Engineer: What is the target, and where is the site?

Analyst: It is a 4-vinyl reductase (4VR) domain-containing protein from a Candidatus Woesearchaeota archaeon, possibly just one domain of it. The site lies mostly on beta strands, mixing hydrophobic side chains with charged ones.

Engineer: The target sequence is: MLSAFLKKLLFARQLFMTDGKIEILGKKQIMLPSDIVVALQSLDEKRYYSVVKEGIHSNLTDYAKRIGATNEGMLKVTEEIFETFGLGKPEIIVLDQKKKSAVVRFHAPPIAEACMENKFKECILLPAALAGMFSFLFNKDVDCASVACNTKGALCEYVVK

The starting binder, a nanobody of 116 residues, is: QVQLQESGGGLVQAGGSLRLSCVASGRTFSDDPMVWFRQAPGKERKFVAAINDESTNYAESVKGRFTISRDNAKNTVHLQMNSLKPEDTAVYYCHSVQLDSFDTYWGKGTQVTVSS

The two are predicted to dock like this:
């Protein structure tokens, strides 16, 4: 069953899966198991953070150009992209446009579960992705760190600033 | 020592109202985001409402019924809960996020029970 967002992309001819290619909103994709993507953080957590942050920022910039949206107008679209790509749906609790800061929670995000299965102390993919997302939305270089997680790490709170 | 203390919970009939308060001590919270969460039995804590200097934010399930407000002189945040439903039954927690230090604080919670 396709999500409503994926159905919209399909009908708008913004989703293609043919001839060994996967394209979404004009960007080429590959599908990898989440445990492979998560495990890469063990090679160099700081470099992993930077690469993911910069990649998310760059891809959101390209998506915004393709759909003709402002950075601010991309908020809902970005939430849909995160959910559709399996990063989870961020719940923005606090958004401060003047201070360029946010407080965000994920409810049982798939990536946090993969990190717990790999027994990592911190799941770097999610804060890095949020840093890229909010650097794009705020048009300012910001960073993200987890500040609280439940016992199993399935629900974490993040601060962006 | 930073402490958050909730009050104002209780038993109320559906359609009724309650006003929760959270008093902060140990630091001035006028510049910190203040957040209400709730936790129904056997479930995770869920976001309810937040207030920051510039704005308020509400979970969709409470928009139009709940109002968060802040009294900086008393270092207190309030949650006015109107048109209460049995689904609003939960322990309500006050939460503070200190953006500069990344420290977070939780109160001990106050029980709200809405009977049909």
């Amino acid at each position: 069953m396709l999500s409503a967002f994926l159905k919209k992309l399909l009908f708008a001819r913004q989703l293609f899966m043919t001839d060994g290619k996967i394209e979404i909103l004009g960007k080429k994709q590959i599908m990898l198991p989440s445990d492979i993507v998560v495990a890469l953080q063990s090679l160099d957590e700081k470099r992993y953070y930077s690469v993911v942050k910069e990649g998310i920022h760059s891809n959101l910039t390209d998506y915004a150009k393709r759909i003709g949206a402002t950075n601010e107008g991309m908020l809902k679209v970005t939430e849909e992209i995160f959910e559709t790509f399996g990063l989870g749906k961020p719940e923005i609790i606090v958004l401060d446009q003047k201070k360029k800061s946010a407080v965000v929670r994920f409810h049982a995000p798939p990536i946090a579960e993969a990190c717990m299965e790999n027994k990592f102390k911190e799941c770097i993919l999610l804060p890095a992705a949020l840093a890229g997302m909010f650097s794009f939305l705020f048009n300012k270089d910001v960073d993200c760190a987890s500040v609280a997680c439940n016992t199993k790490g399935a629900l974490c709170e993040y601060v962006v600033k | 020592q930073v402490q958050l203390q909730e009050s104002g919970g209780g038993l109320v009939q559906a359609g009724g109202s309650l006003r929760l308060s959270c008093v902060a001590s140990g630091r001035t919270f006028s510049d910190d985001p203040m957040v209400w969460f709730r936790q129904a039995p056997g479930k995770e804590r869920k976001f309810v409402a937040a207030i920051n200097d510039e704005s308020t934010n509400y979970a969709e399930s409470v928009k139009g019924r709940f109002t968060i407000s802040r009294d900086n002189a008393k270092n207190t945040v309030h949650l006015q809960m109107n048109s209460l439903k049995p689904e609003d039954t939960a322990v309500y927690y006050c939460h503070s996020v200190q953006l500069d230090s990344f420290d977070t604080y939780w109160g001990k919670g106050t029980q709200v029970t809405v009977s049909s």

Analyst: Numbering runs sequentially along each chain, with no antibody scheme, and substitutions are always in the binder. Every structure and every effect on binding here is computed, a judgment from a predicted interface with no measurement behind it. Each variant is compared with the incumbent, the best design so far.

Engineer: Is binding lost with histidine 95 to leucine?

Analyst: Yes, predicted binding declines sharply. His95, in CDR3, lies against the target's Glu157 and hydrogen-bonds to it. Leucine has no donor to offer that carboxylate, which may be why the variant cannot be placed reliably on the target.

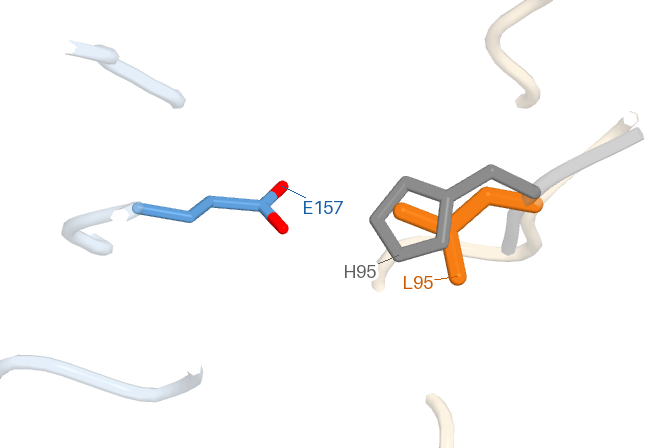
Histidine 95 to leucine, overlaid on the earlier pose by target Glu157, with the old side chain gray, the new one orange and the target blue. The close-ups each come from a single predicted structure, whose polar contacts are dashed; the text goes by what most predictions agree on, which may be fewer bonds.

Engineer: Does aspartate 100 to serine compromise binding relative to the incumbent?

Analyst: No, it is predicted to match it, so the incumbent stays. Asp100, in CDR3, only grazes the target's Lys161. Serine hydrogen-bonds to that residue through backbone, suggesting the negative charge contributes little.

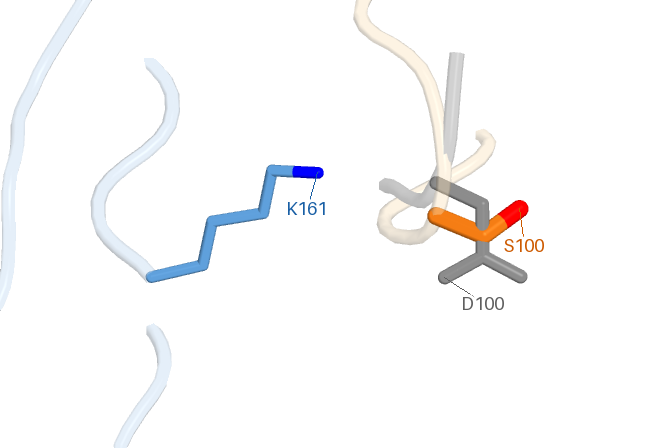
Aspartate 100 to serine, beside target Lys161.

Engineer: Is the phenylalanine 102 to alanine variant going to bind worse?

Analyst: No, better by prediction, and it becomes the incumbent. The CDR3 phenylalanine covers the target's Ala145, Val147, Val159 and Lys161, while alanine just brushes Val147. Lost contact doesn't explain a gain, though the loop may settle more easily without the ring.

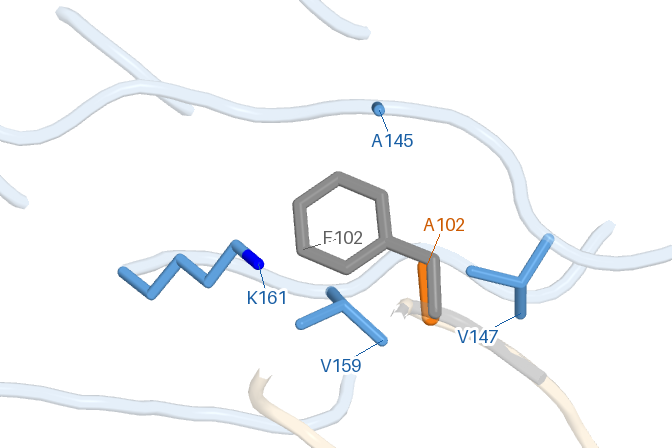
Phenylalanine 102 to alanine, with target Ala145, Val147, Val159 and Lys161.

Engineer: Should asparagine 57 to isoleucine go into affinity maturation?

Analyst: No, it seems to undermine predicted binding badly. Asn57, in CDR2, hydrogen-bonds to the backbone of the target's Ile92 and Ile93. An isoleucine side chain cannot do that, however hydrophobic those neighbours are, and no dependable binding arrangement emerges.

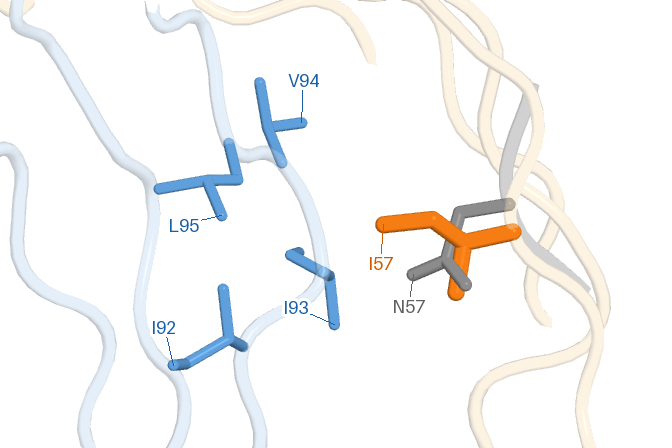
Asparagine 57 to isoleucine, with target Ile92, Ile93, Val94 and Leu95.

Engineer: Does aspartate 31 to glutamate, with leucine 99 to proline, sacrifice binding strength?

Analyst: Yes, much of the predicted strength goes, and the placement becomes uncertain. Asp31, in CDR1, hardly reaches the target's Lys99, whereas the binder's Leu99 makes a backbone hydrogen bond to target Lys161. Proline restricts the backbone and lacks an amide hydrogen, so it is the likelier cause, but the pair isn't separated.

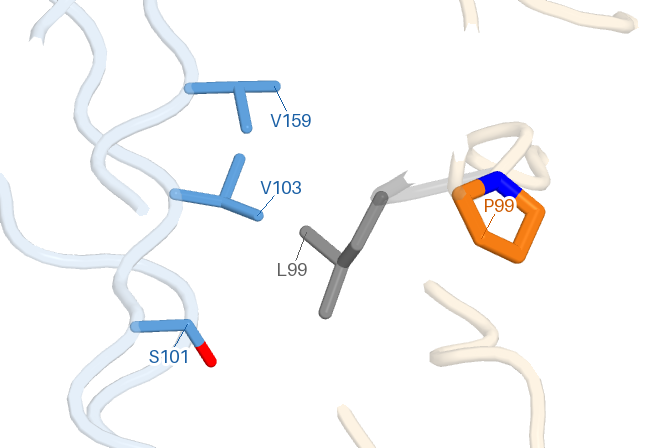
Leucine 99 to proline, overlaid on the earlier pose near target Ser101, Val103 and Val159.

Engineer: Say we engineer in proline 33 to alanine and aspartate 100 to glutamate. Gain, loss, or no real change?

Analyst: A predicted gain, and both carry forward. Ala33, in CDR1, rests on the target's Val94 as proline does. Glu100 keeps the backbone hydrogen bond to target Lys161 that aspartate makes in the incumbent. These unchanged contacts don't explain the gain or assign it to either substitution.

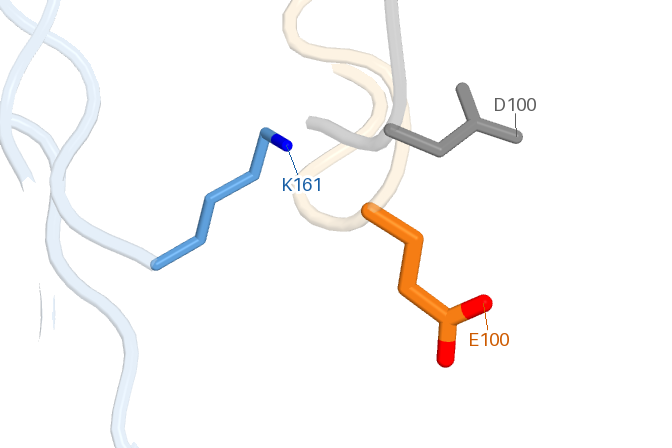
Aspartate 100 to glutamate, beside target Lys161.

Engineer: Is binding lost with asparagine 52 to leucine?

Analyst: Yes, the computed decline is steep. Asn52, in CDR2, sits against the target's Val94 and hydrogen-bonds to its Asp96. Leucine touches both but forfeits the bond. The binder's Asp53 gains a salt bridge to target Lys99, yet Ala33 leaves target Val94 and Phe47 leaves target Glu91. Depriving Asp96 of its polar partner is plausibly costly.

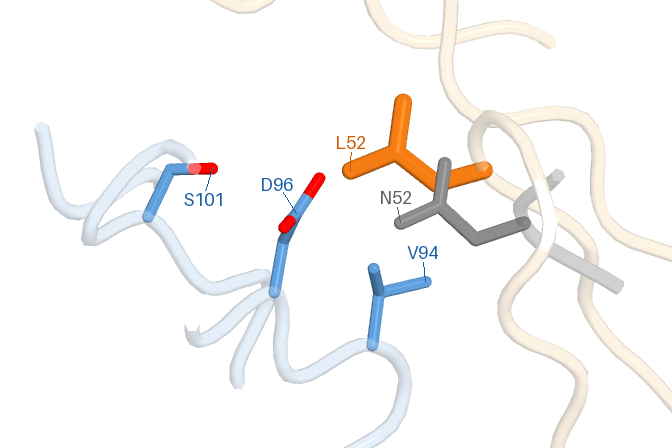
Asparagine 52 to leucine, with target Val94, Asp96 and Ser101.

Engineer: Do asparagine 52 to phenylalanine, leucine 99 to isoleucine and serine 101 to glycine together compromise binding?

Analyst: Yes, they compromise predicted binding. Phe52 spans the target's Val94, Asp96 and Lys99, without the hydrogen bond to Asp96. Ile99 trades leucine's contact with target Ser101 for target Val159 and Lys161, adding a backbone bond to the latter. The binder's Gly101, like the serine, only skims Lys161. Meanwhile Ala33 loses target Val94, and Ala102 loses target Val159, which it touches in the incumbent. No single substitution can be blamed.

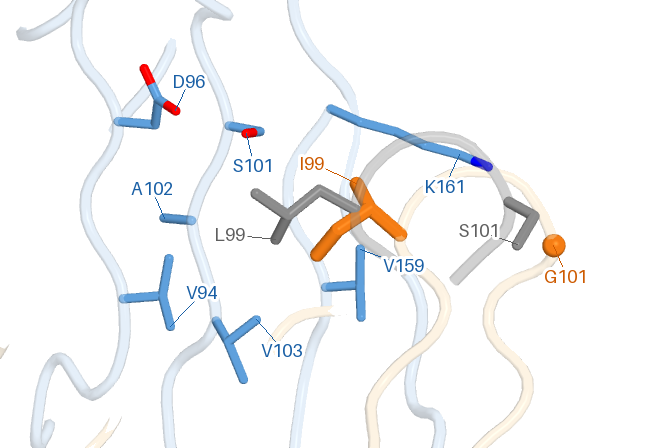
Leucine 99 to isoleucine and serine 101 to glycine, with target residues including Val103, Val159 and Lys161.

Engineer: Is serine 101 to glycine alone going to bind worse?

Analyst: Yes, far worse in the prediction. Neither residue does more than graze the target's Lys161, but the binder's Ala102 again comes off target Val159. Glycine's flexibility may loosen CDR3, so a residue can matter while making almost no contact itself.

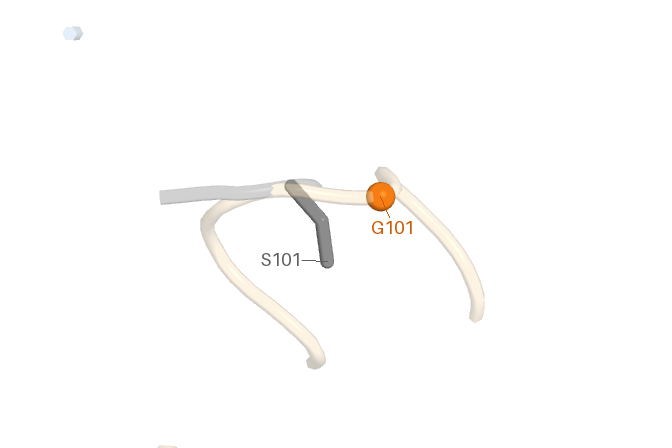
Serine 101 to glycine, with no target residue near enough to draw.

Engineer: Should aspartate 31 to glutamate, asparagine 52 to proline and threonine 104 to glutamate go into affinity maturation together?

Analyst: No, they seem to undermine predicted binding severely, leaving no trustworthy complex. Asp31 is peripheral, but proline cannot supply Asn52's hydrogen bond to the target's Asp96. Glutamate puts a charge where Thr104, in CDR3, meets the target's hydrophobic Val147. Any of the three could contribute.

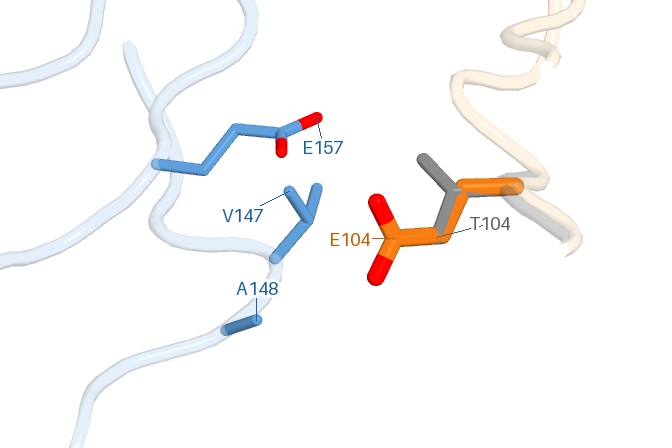
Threonine 104 to glutamate, overlaid on the earlier pose near target Val147, Ala148 and Glu157.

Engineer: Does aspartate 53 to asparagine, with serine 55 to alanine, sacrifice strength?

Analyst: No, predicted strength is preserved, and the incumbent stands. In CDR2, Asp53 sits near the like-charged target Asp96. Asparagine removes that repulsion but makes only glancing contact. Neither serine nor alanine at 55 engages the target steadily.

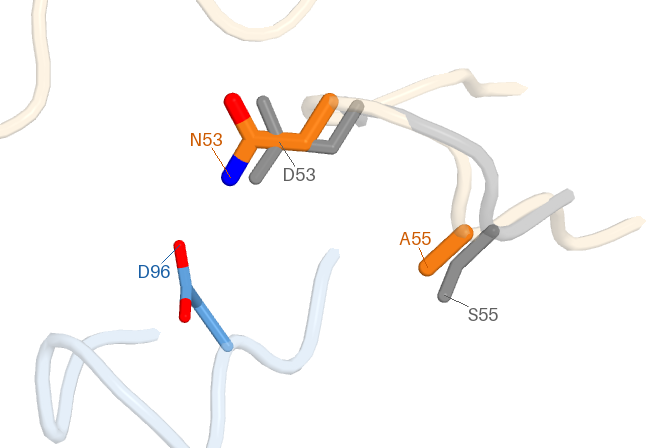
Aspartate 53 to asparagine and serine 55 to alanine, with target Asp96.

Engineer: Say we put in asparagine 57 to aspartate. Gain, loss, or no real change?

Analyst: A large predicted loss, with no reliable docking. Aspartate keeps the shape but lacks the amide that can donate hydrogen bonds to the backbone of the target's Ile92 and Ile93. Since isoleucine also fares badly, that donor is probably what matters.

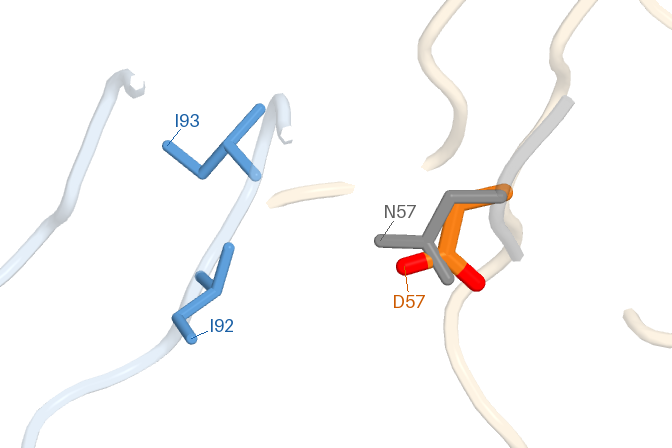
Asparagine 57 to aspartate, beside target Ile92 and Ile93.

Engineer: Is binding lost with serine 101 to glutamate and alanine 102 to proline?

Analyst: Yes, predicted binding falls heavily. Glu101 gives up serine's faint contact with the target's Lys161, despite their opposite charges. Pro102 still meets target Val159, but the binder shifts and its Phe47 loses target Glu91. An altered CDR3 shape could be responsible, through either substitution.

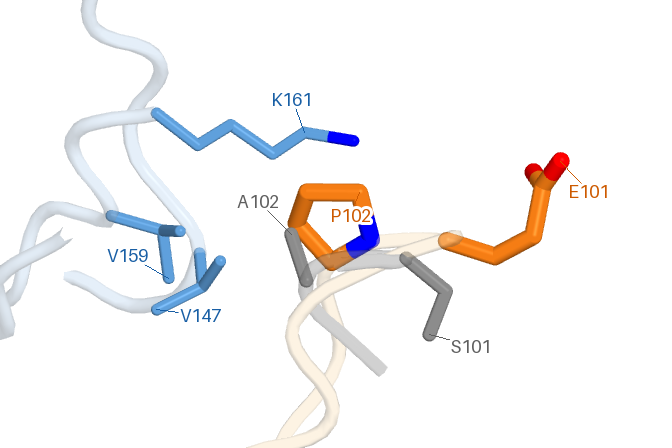
Serine 101 to glutamate and alanine 102 to proline, with target Val147, Val159 and Lys161.

Engineer: Do alanine 50 to isoleucine and threonine 104 to lysine compromise binding?

Analyst: Yes, greatly by prediction, and the variant finds no convincing position. Ala50, in CDR2, already contacts the target's Ile93, so isoleucine may crowd it. Lysine brings length and charge to the spot where Thr104 meets target Val147. Their shares are unresolved.

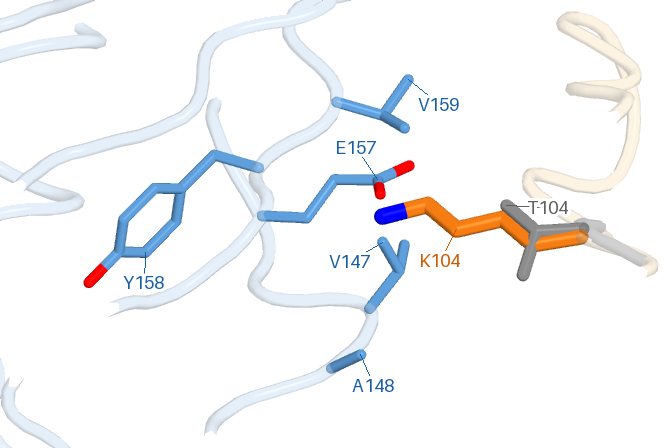
Threonine 104 to lysine, overlaid on the earlier pose near target Val147, Glu157 and Val159.

Engineer: Is a variant with asparagine 52 to leucine, aspartate 53 to asparagine and threonine 104 to glycine going to bind worse?

Analyst: No, it is expected to bind better, and it becomes the incumbent. Leu52 lies against the target's Val94 and Asp96, while Asn53 takes over the hydrogen bond to Asp96 and touches target Lys99. Gly104 nearly lets go of target Val147.

Elsewhere in CDR2, Ala50 reaches target Val94, Glu54 forms a salt bridge with target Lys98, and Ser55 hydrogen-bonds to the backbone of target Leu95. Ala33 loses target Val94, Phe47 loses target Glu91, and Arg45 loses its backbone bond to target Arg105. Leucine, costly alone, may work once its neighbour satisfies Asp96, although glycine's part isn't isolated.

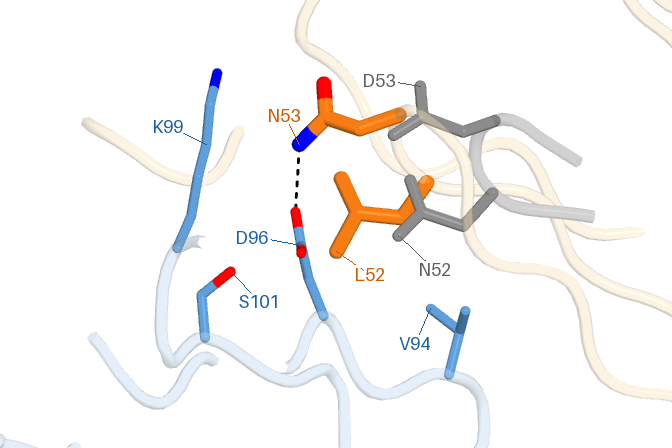
Asparagine 52 to leucine and aspartate 53 to asparagine, with target Val94, Asp96, Lys99 and Ser101.

Engineer: Should serine 55 to glycine, asparagine 57 to histidine and valine 97 to alanine go into affinity maturation?

Analyst: No, together they seem to undermine predicted binding drastically, and the binder's placement is unresolved. Ser55 and Asn57 both bond to the target's backbone, at Leu95 and at Ile92 and Ile93 respectively. Glycine loses the hydroxyl, histidine changes the donor geometry, and alanine shortens the CDR3 side chain that meets target Val103. Each could contribute.

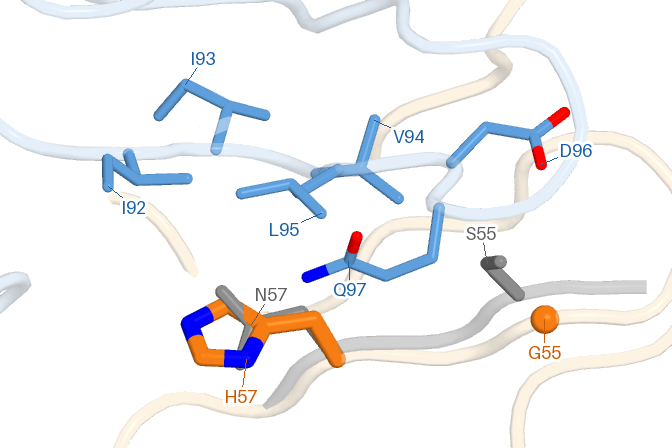
Serine 55 to glycine and asparagine 57 to histidine, overlaid on the earlier pose along target Ile92 to Gln97.

Engineer: Does leucine 52 to valine, with glutamate 100 to proline, sacrifice strength?

Analyst: Yes, a great deal of predicted strength. The shorter valine keeps the target's Val94 but not its Asp96. Ala50 also loses target Val94, and Ser55 its bond to target Leu95. Proline, like glutamate here, scarcely reaches target Lys161. The losses cluster in CDR2, pointing toward valine, but a stiffened CDR3 can't be excluded.

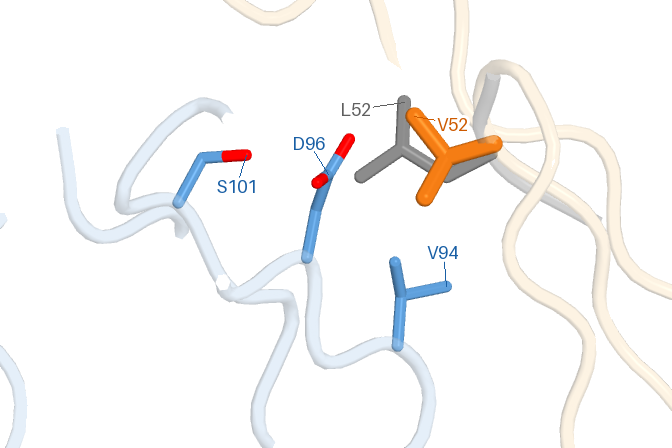
Leucine 52 to valine, with target Val94, Asp96 and Ser101.

Engineer: Which design comes out best overall?

Analyst: The one carrying Ala33, Leu52, Asn53, Glu100, Ala102 and Gly104. It is predicted to bind far better than the start, with a confidently modelled interface.

Its sequence is: QVQLQESGGGLVQAGGSLRLSCVASGRTFSDDAMVWFRQAPGKERKFVAAILNESTNYAESVKGRFTISRDNAKNTVHLQMNSLKPEDTAVYYCHSVQLESADGYWGKGTQVTVSS

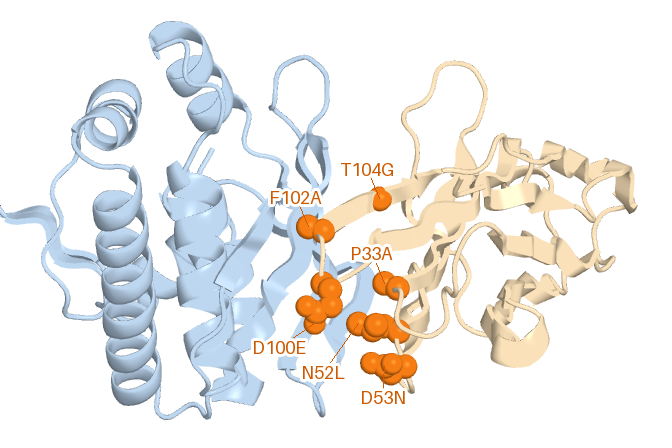
The final complex, with the target pale blue, the binder pale orange and side chains that differ from the start as orange spheres.

Engineer: So what does this target want from a binder?

Analyst: The predictions favor polar partners in specific places: Asn57 for the backbone of target Ile92 and Ile93, His95 for target Glu157, and a donor for target Asp96, supplied by Asn53 when position 52 is leucine. In the best design, Ser55 also bonds to target Leu95, and Glu54 pairs with target Lys98.

Around these, they favor fitted hydrophobic contact. The binder's Val35, Phe47 and Ala50 cover target Ile93, Ala50 and Leu52 cover target Val94, and Phe37 lies against target Arg105. In CDR3, Val97 meets target Val103, Leu99 and Ala102 meet target Val159, and alanine does better than phenylalanine at 102.

They argue against replacing Asn57 or His95, leaving target Asp96 without a donor, or putting glycine at binder position 101. Prolines in CDR3, extra bulk at 50 and charge at 104 also look unfavorable, though those appear only alongside other substitutions.